# Ranking minibinder variants against a goldfish thiol reductase

The target is gamma-interferon-inducible lysosomal thiol reductase from the goldfish, Carassius auratus. Its binding site is a largely helical surface, with hydrophobic side chains bordered by polar residues and loops.

Target sequence: MFVNSCKYPPSQWCDSRDIAAQCGVLEQCMKFNASPVTVSLYYESLCPGCREFLVSQLVPTFIMLSDIMNIELVPYGNAQEKDDQGNYTFICQHGEDECRGNMIETCLLKALGPKAIPVIFCMESGADVLKAAQPCLGVYFPDTTWDSVMKCVTGDEGNKLMHQNALKTNALKPPHEYVPWITINGEHTDDLQDKATNSLFNLVCSLYKGEKPAACGQGLKKRTNSYCMN

The binder has 73 residues, forming two helices joined by a loop.

Starting binder sequence: GEERRRRRRIREVAIELLARAIAWFERLGRMFFGDNDADDRDESDAFSPYRRKFHAFKDDFIARLERAIAARS

Folding the sequences together gives this model.
Amino acid sequence: MFVNSCKYPPSQWCDSRDIAAQCGVLEQCMKFNASPVTVSLYYESLCPGCREFLVSQLVPTFIMLSDIMNIELVPYGNAQEKDDQGNYTFICQHGEDECRGNMIETCLLKALGPKAIPVIFCMESGADVLKAAQPCLGVYFPDTTWDSVMKCVTGDEGNKLMHQNALKTNALKPPHEYVPWITINGEHTDDLQDKATNSLFNLVCSLYKGEKPAACGQGLKKRTNSYCMN
Amino acid sequence: GEERRRRRRIREVAIELLARAIAWFERLGRMFFGDNDADDRDESDAFSPYRRKFHAFKDDFIARLERAIAARS
């Protein structure tokens, strides 16, 4: 069997349509060139706009489009940090309960990775985020004890994790002016923010460079979102 | 005791979450799929696998809350 005149190393075979065709892998690249769209949400746990975006846009979109998108959640938002020799204290826009919610969600993300997403959806969809945390964890992951999450929340691990969220949030370019603050593949523009809050589903579909899921053909109505100003 | 009081509080929150979840998922279903979502359930025809992912997530979430409410009476 004769391979076409492919002069490229295998690491370059999906770099362009022409290269892929020359190396006989065009169909494979169309199916396996699946750099997912990474949607990062910089938020705070009690901001109504963050809660609405997470529950009505982010999580449902991820459930449906998980084959073509990743999500990153960064709880911190409009909080302030005070550094006392590596022991951090936080002042949150919606009070100490918001700091607690941010910390719980951070520790859930550490303990469960992407499996934390249904738990956080459950919390944020409830009437009281904090009161919902233990029941939401329990209905999804009864083997993950609440006490183990609270050790992180009240201890050094959670303190250092929230400091990392503060560093990520404070490194945003441009600096965030409100929450929910959305980046797509690390980039934030007014246009991306507007499109994400109008229909994240449609935005992810439009940005994915591989074969699109069949659901991407649906016309979804635009929505609006509220913000908590920084 | 303390365990019984804790289970009562969890059950009360689960009841509240269930009521809110039903309302949320009805609203989200209309937003993503329109009013025709229920009509498609009358046929055996396969539908978008992504609509099925949404409904699987919804049904699983609701079932988990219902089990929590029902646990130990």
């Amino acid at each position: 069997m004769f391979v076409n005149s492919c002069k490229y190393p295998p690491s370059q075979w999906c770099d362009s349509r022409d290269i892929a065709a020359q190396c006989g892998v065009l169909e494979q690249c169309m199916k396996f060139n699946a750099s997912p769209v990474t949607v990062s949400l910089y938020y705070e746990s009690l901001c109504p706009g963050c809660r609405e975006f997470l529950v009505s846009q982010l999580v449902p979109t991820f459930i449906m489009l998980s084959d073509i998108m990743n999500i990153e959640l960064v709880p911190y938002g409009n909080a302030q940090e005070k550094d006392d020799q590596g022991n951090y204290t936080f002042i949150c826009q919606h009070g100490e309960d918001e700091c607690r919610g941010n910390m719980i969600e951070t520790c859930l993300l550490k303990a469960l990775g992407p499996k934390a997403i249904p738990v956080i959806f459950c919390m944020e969809s409830g009437a009281d985020v904090l009161k919902a945390a233990q029941p939401c964890l329990g209905v999804y992951f009864p083997d993950t004890t609440w006490d183990s999450v609270m050790k992180c929340v009240t201890g050094d691990e959670g303190n250092k994790l929230m400091h990392q969220n503060a560093l990520k949030t404070n490194a945003l370019k441009p600096p965030h002016e409100y929450v929910p603050w959305i980046t797509i593949n690390g980039e934030h523009t007014d246009d991306l923010q507007d499109k994400a809050t109008n229909s994240l589903f449609n935005l992810v579909c439009s940005l994915y460079k591989g074969e699109k899921p069949a659901a991407c053909g649906q016309g979804l109505k635009k929505r609006t979102n509220s913000y908590c100003m920084n | 005791g303390e365990e019984r009081r804790r289970r009562r509080r969890i059950r009360e929150v689960a009841i509240e979450l269930l009521a809110r979840a039903i309302a949320w998922f009805e609203r989200l279903g209309r937003m993503f799929f329109g009013d025709n979502d229920a009509d498609d359930r009358d046929e055996s025809d396969a539908f978008s696998p992504y609509r099925r992912k949404f409904h699987a997530f919804k049904d699983d979430f609701i079932a988990r809350l219902e089990r929590a409410i029902a646990a130990r009476s």

All structures and binding changes described here are computational predictions, not observations. Each trial alters the best design so far. Changed residues always belong to the binder, and their contact partners to the target.

## Trial 1: Arg20 to Tyr, Tyr50 to Val, Asp60 to Trp

Q: What follows when two charged residues become aromatic and position 50 shrinks?

A: The changes are predicted to be tolerated, without benefit, so the starting design stays. Tyr20 avoids arginine's closeness to the target's positive Arg51 but loses its hydrogen bond to the Ser125 backbone. Val50 trades target Pro213 for Met64 and Phe201, and Trp60 reaches Pro9, Pro118 and Tyr140. Contacts lost along the first helix may offset these gains.

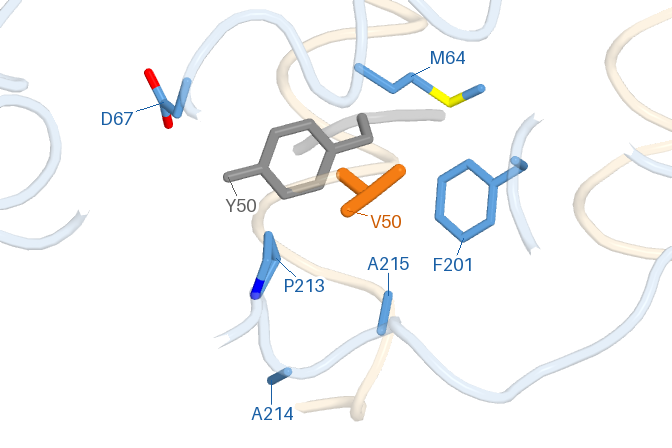
Tyr50 to Val is shown near target Met64, Phe201 and Ala215, with the old side chain gray, the new one orange and target residues blue. Throughout, dashed lines are the polar contacts of just the one model drawn; a bond that most other predictions lack is treated as absent in the text.

## Trial 2: Arg6 to Glu

Q: Does reversing a charge early in the first helix matter?

A: The change is predicted to strengthen binding and is carried forward. Both side chains only graze target Gln134, so direct contacts do not explain the gain. Glutamate may ease repulsion within this arginine-rich stretch of the binder.

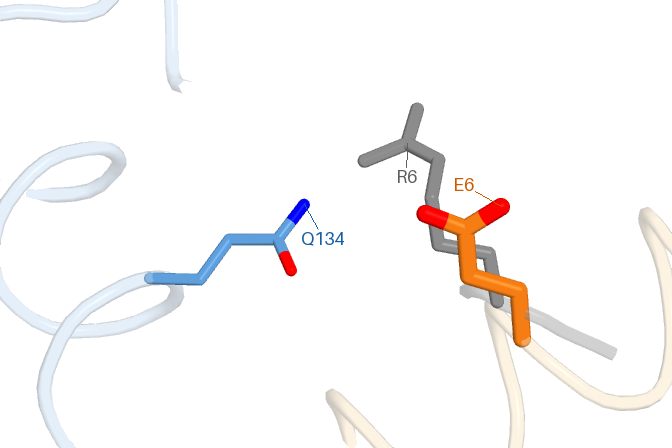
Arg6 to Glu is shown beside target Gln134.

## Trial 3: Trp24 to Leu, Tyr50 to Gln, Phe61 to His

Q: How do smaller or more polar replacements for three interface aromatics fare?

A: The variant is slightly superior by the score and becomes the best design so far. On the first helix, Leu24 keeps target Val55 and exchanges Glu52 and Ser125 for Phe121. On the second, Gln50 gives up Leu65 and Pro213 but hydrogen-bonds to the Met64 backbone. His61 retains phenylalanine's packing and adds a hydrogen bond to target Tyr140. The new bonds may help, though no change is isolated.

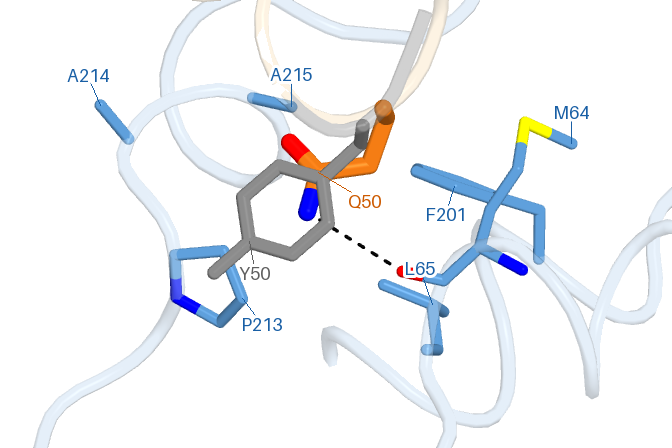
Tyr50 to Gln is shown with target Met64, Leu65, Pro213 and Ala215.

## Trial 4: Phe25 to Leu, Ala46 to Ile, Gln50 to Leu

Q: What do branched hydrophobic residues do in both helices and the loop?

A: Predicted binding is about the same, and the changes are dropped. Leu25 scarcely reaches target Phe121, where the ring rests, while Ile46 and Leu50 still pack but lack the hydrogen bonds to the Ala215 and Met64 backbones. Binder Arg27 also loses its salt bridge to Glu52.

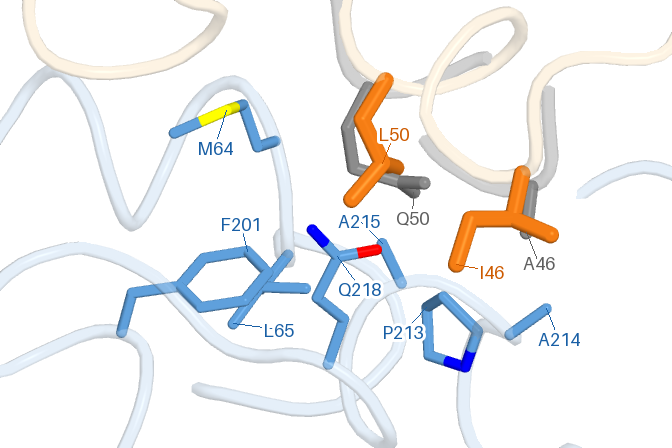
Gln50 to Leu and Ala46 to Ile are shown with target Met64, Phe201, Ala214 and Ala215.

## Trial 5: Phe32 to Tyr, Ala46 to Pro, Ala68 to Thr

Q: What comes of a hydroxyl on each helix and a proline between them?

A: The set is predicted to be neutral and is not kept. Tyr32 adds a hydrogen bond to the target's Ser56 backbone, Pro46 reaches Gln218, and Thr68 settles against Val139, which alanine only brushes. Binder Glu16 meanwhile leaves Ala127.

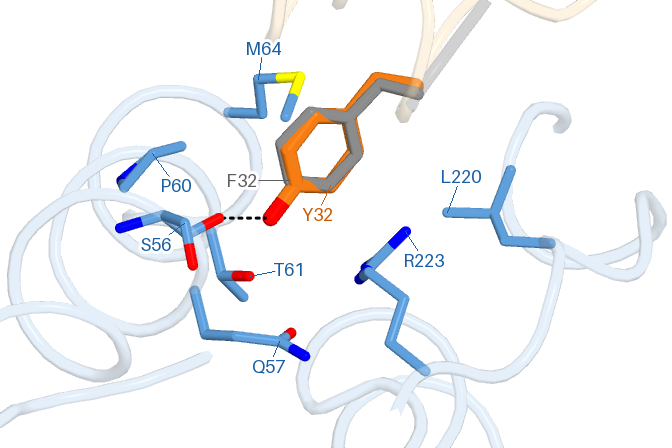
Phe32 to Tyr is shown among target Ser56, Pro60, Met64 and Leu220.

## Trial 6: Ala46 to Val

Q: Does enlarging this loop residue alone make a difference?

A: Expected affinity hardly moves, so alanine stays. Valine adds contact with target Gln218 while preserving the packing on Ala214 and the backbone hydrogen bond with Ala215. Extra bulk here seems to fit without contributing much.

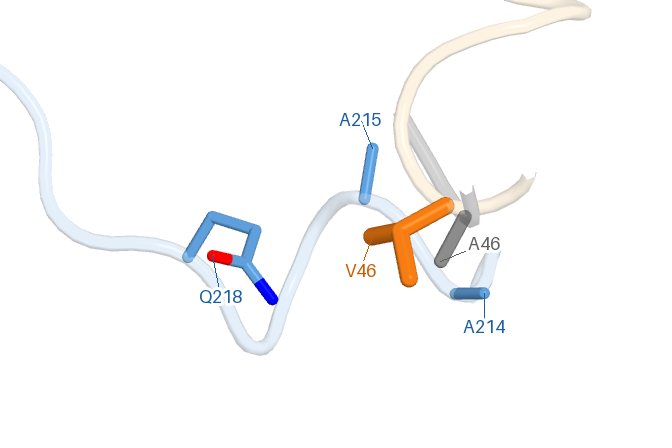
Ala46 to Val is shown beside target Ala214, Ala215 and Gln218.

## Trial 7: Met31 to Gln, Ala46 to Pro, Ser73 to Ala

Q: How does a polar residue late in the first helix combine with loop and tail changes?

A: The variant is about level by the score and is set aside. Gln31 replaces packing against target Ser56 with a hydrogen bond to Arg223. Pro46 touches Ala214 but here lacks the backbone bond with Ala215, and position 73 has no lasting partner either way.

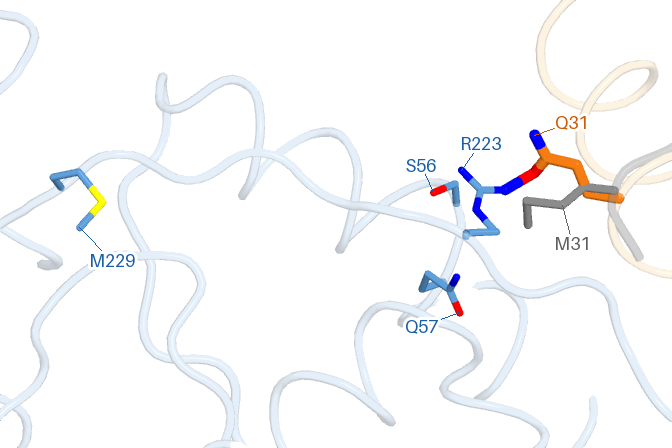
Met31 to Gln is shown with target Ser56, Gln57 and Arg223.

## Trial 8: Glu12 to Ala, Asp37 to Trp, Ala46 to Pro, Ala68 to Thr

Q: What if the proline and threonine accompany the removal of two acidic side chains?

A: The combination is predicted to be slightly advantageous, and all four changes are kept. Pro46 adds target Gln218 with the Ala215 backbone bond intact, and Thr68 meets Val139. Position 12 in the first helix and position 37 in the loop make no stable target contact before or after. Since Pro46 and Thr68 also appear in the neutral trial 5, the source of the gain is unclear.

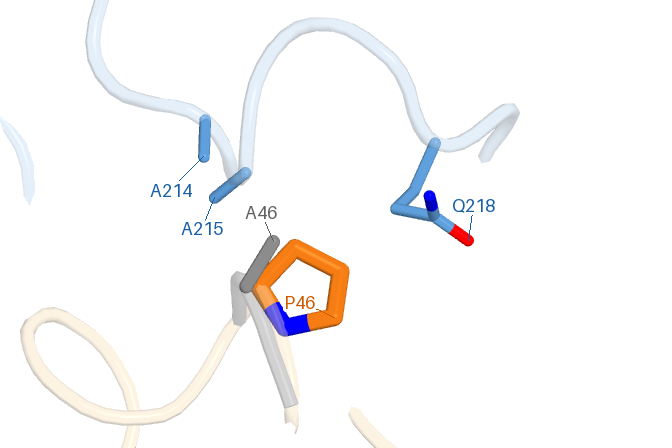
Ala46 to Pro is shown against target Ala214, Ala215 and Gln218.

## Trial 9: Val13 to Tyr, Arg20 to Trp, Phe47 to Tyr, Phe57 to Ile

Q: What happens when aromatic bulk is redistributed across the helices?

A: The variant is far less likely to bind, by the model, and is rejected. The binder shifts on the target. Tyr13 trades Pro135 for Gly126, Trp20 loses arginine's bond to the Ser125 backbone, and Tyr47 leaves Phe201 and Leu220 while hydrogen-bonding to Gln218. Ile57 touches Pro10 instead of the hydrophobic patch of Val59, Ile63 and Phe121. The losses at binder positions 20 and 57 are plausible causes, but neither is tested alone.

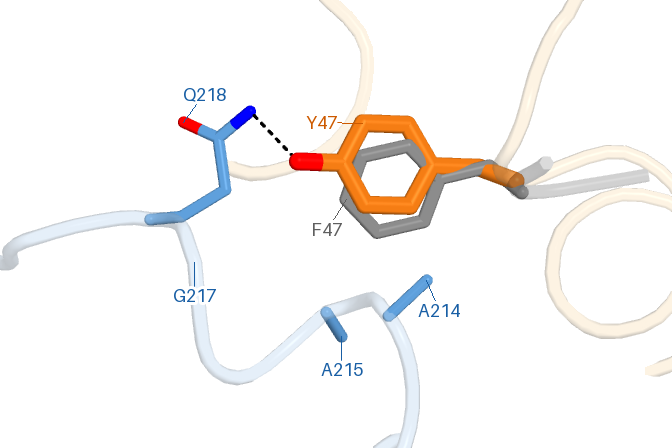
Phe47 to Tyr is shown near target Ala214, Ala215 and Gln218, with the old binder overlaid on the new pose.

## Trial 10: Phe32 to Met, Phe47 to Gln, Gln50 to Asp

Q: How does the design respond to losing rings on either side of the loop and gaining an acid?

A: The changes are predicted to be tolerated but are not adopted. Met32 holds target Pro60, Met64 and Leu220, losing Phe201, while Gln47 retains only Gln218. Asp50 cannot donate glutamine's hydrogen bond to the Met64 backbone, but binder Lys53 now bonds there, perhaps compensating.

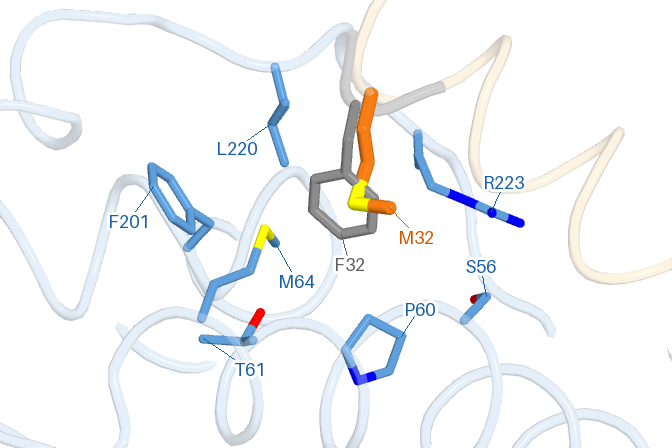
Phe32 to Met is shown among target Pro60, Met64, Phe201 and Leu220.

## Trial 11: Leu17 to Val, Phe47 to Tyr, Thr68 to Tyr

Q: What results from trimming the first helix's leucine and adding tyrosines to the second?

A: Affinity is expected to stay similar, and nothing is carried forward. The shorter Val17 loosens contact with target Ala132 and Cys136, and Tyr47 leaves Phe201 and Leu220. Tyr68 spreads beyond Val139 onto Pro135 and Gly138, possibly balancing those losses. Tyr47 alone thus seems unlikely to explain trial 9.

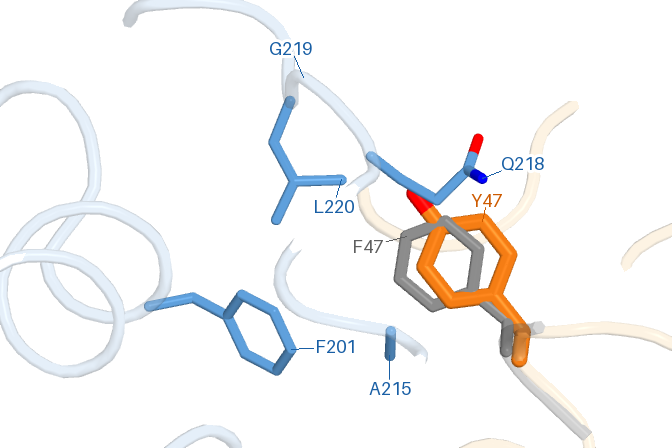
Phe47 to Tyr is shown with target Phe201, Ala215, Gln218 and Leu220.

## Trial 12: Phe47 to Met

Q: How does a flexible side chain compare with a ring at the start of the second helix?

A: The two are about equal by the score, so phenylalanine stays. Methionine keeps target Ala215, Gln218 and Leu220 but misses Phe201, suggesting that this ring-to-ring contact is dispensable.

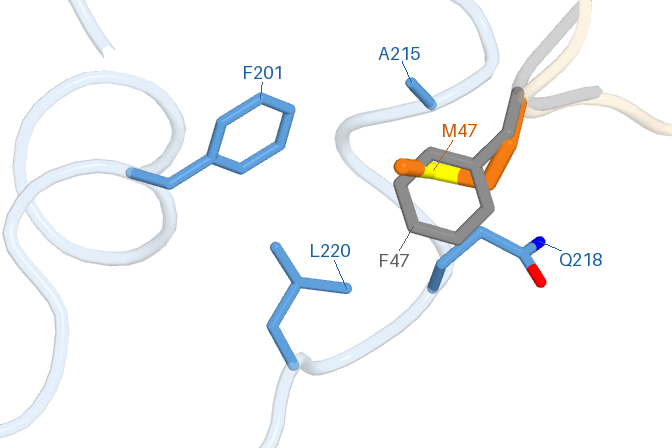
Phe47 to Met is shown beside target Phe201, Ala215, Gln218 and Leu220.

## Trial 13: Phe32 to Tyr, Phe47 to Met, Arg72 to Asn

Q: What if that methionine comes with changes near the end of each helix?

A: The set is expected to enhance affinity slightly and gives the new best design so far. Tyr32 preserves the ring's hydrophobic contacts and hydrogen-bonds to the target's Ser56 backbone. Met47 keeps only Ala215 and Gln218, and position 72 remains off the interface. Met47 alone is neutral, as is the earlier set containing Tyr32, so credit stays with the combination.

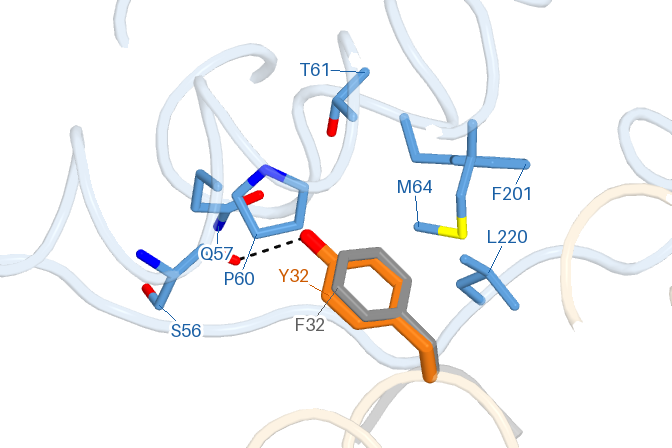
Phe32 to Tyr is shown with target Ser56, Pro60, Met64 and Phe201.

## Trial 14: Leu65 to Phe

Q: Does a larger hydrophobic residue late in the second helix alter binding?

A: The change is predicted to be neutral, and leucine is retained. The ring keeps target Val139 and reaches Cys122, but first-helix contacts with Gln134 and Cys136 slip, which may cancel any benefit.

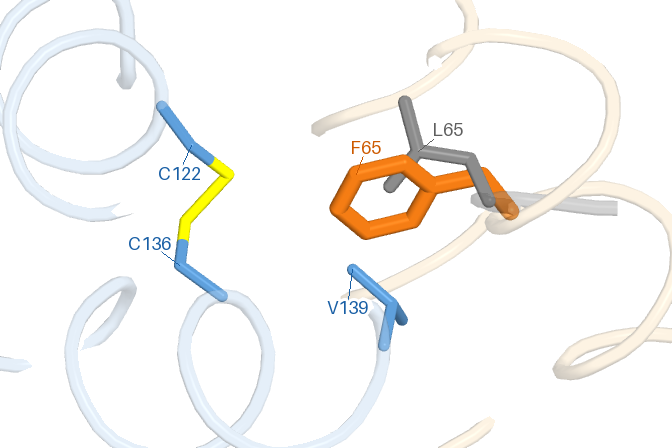
Leu65 to Phe is shown near target Cys122, Cys136 and Val139.

## Trial 15: Asp35 to Pro, Glu66 to Lys, Ser73 to Ala

Q: What do a loop proline, a second-helix charge reversal and a terminal alanine do?

A: The variant is about as likely to bind, by the model, and is not kept. None of these positions engages the target consistently, before or after, which fits the lack of effect.

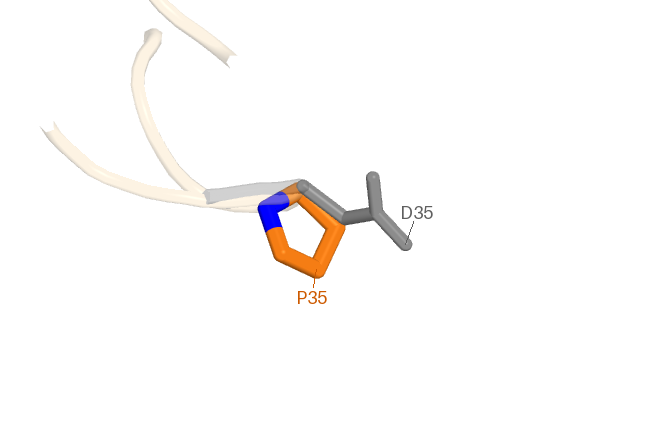
Asp35 to Pro is shown with no target residue near enough to draw.

## Trial 16: Leu24 to Glu, Phe25 to Lys, Tyr32 to Phe

Q: How does the first helix fare with two new charges and without its tyrosine hydroxyl?

A: The changes are predicted to be tolerated, though none is retained. Glu24 keeps target Val55 but loses Phe121 and sits near the similarly charged Glu52. Lys25 also leaves Phe121, and Phe32 loses the Ser56 bond and Phe201. Binder Glu16 gains a bond to the Ala127 backbone, but the contacts do not readily explain so mild a result.

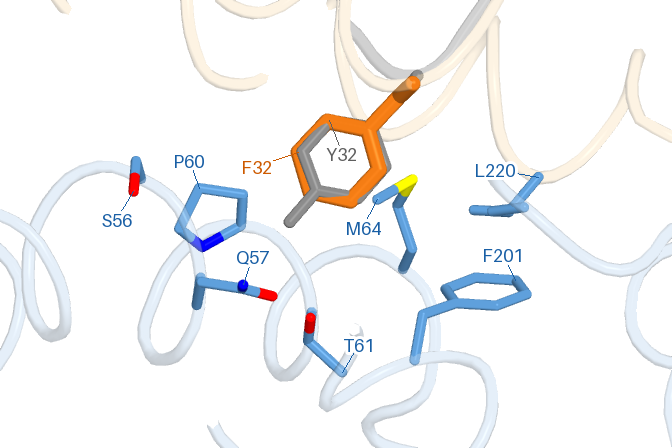
Tyr32 to Phe is shown among target Ser56, Pro60, Met64 and Phe201.

## Trial 17: Thr68 to Val

Q: Does swapping a hydroxyl for a methyl matter near the second helix's end?

A: Predicted affinity is essentially unchanged, so threonine stays. The similarly shaped valine keeps target Val139 and adds Gly138, suggesting that the hydroxyl is not essential.

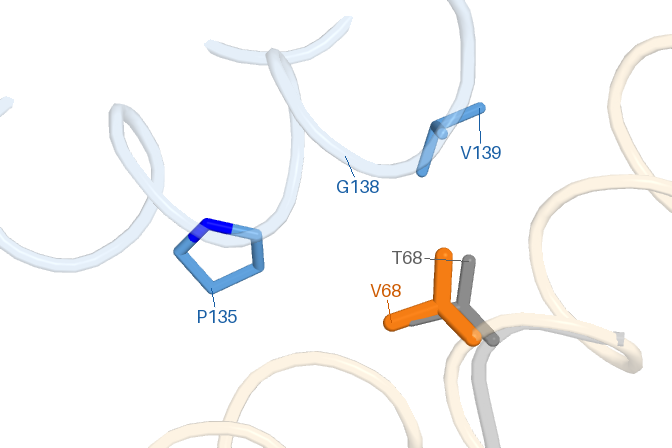
Thr68 to Val is shown beside target Pro135, Gly138 and Val139.

## The overall best design and what the target favors

The overall best is the design from trial 13, which also carries the changes from trials 2, 3 and 8. It is far superior to the start by the score, and its interface is predicted with confidence.

Final binder sequence: GEERRERRRIRAVAIELLARAIALFERLGRMYFGDNWADDRDESDPMSPQRRKFHAFKDDHIARLERTIAANS

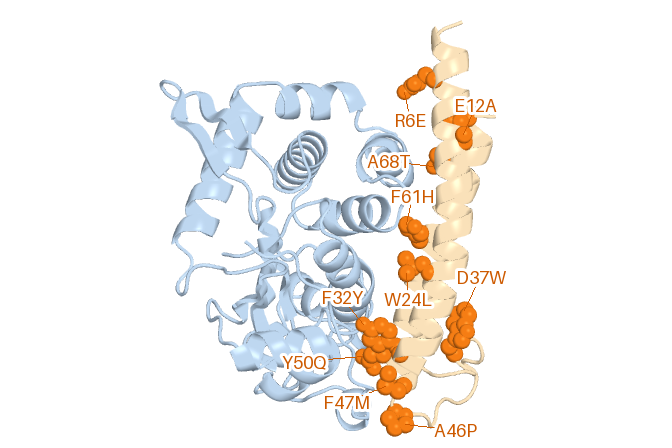
The final complex is shown with the target pale blue, the binder pale orange and side chains that differ from the start as orange spheres.

The predictions favor hydrophobic packing edged with hydrogen bonds. Binder Tyr32, Phe33 and Phe54 gather around target Met64, while binder Leu24, Phe25, Phe57 and His61 cover target Phe121. Side chains that both pack and hydrogen-bond suit binder positions 32, 50 and 61, although alternatives at 32 and 50 are tolerated. Binder Ile10, Val13 and Leu17 supply aliphatic packing along the target helix bearing Pro135.

Among the polar contacts, binder Arg20 and Arg64 bond to the target backbone, and binder Arg27 and Lys53 pair with target Glu52 and Asp67. Glutamate is favored over arginine at binder position 6, the only gain traced to a single change, and in the final model it hydrogen-bonds to target Gln134.

Binder positions 46, 47 and 68 accept varied side chains, and extra contact there does not reliably improve predicted binding. What the predictions disfavor most is adding bulky aromatics at 13 and 20 while removing the ring at 57, so the cautious choice is a small hydrophobic residue at 13, arginine at 20 and phenylalanine at 57.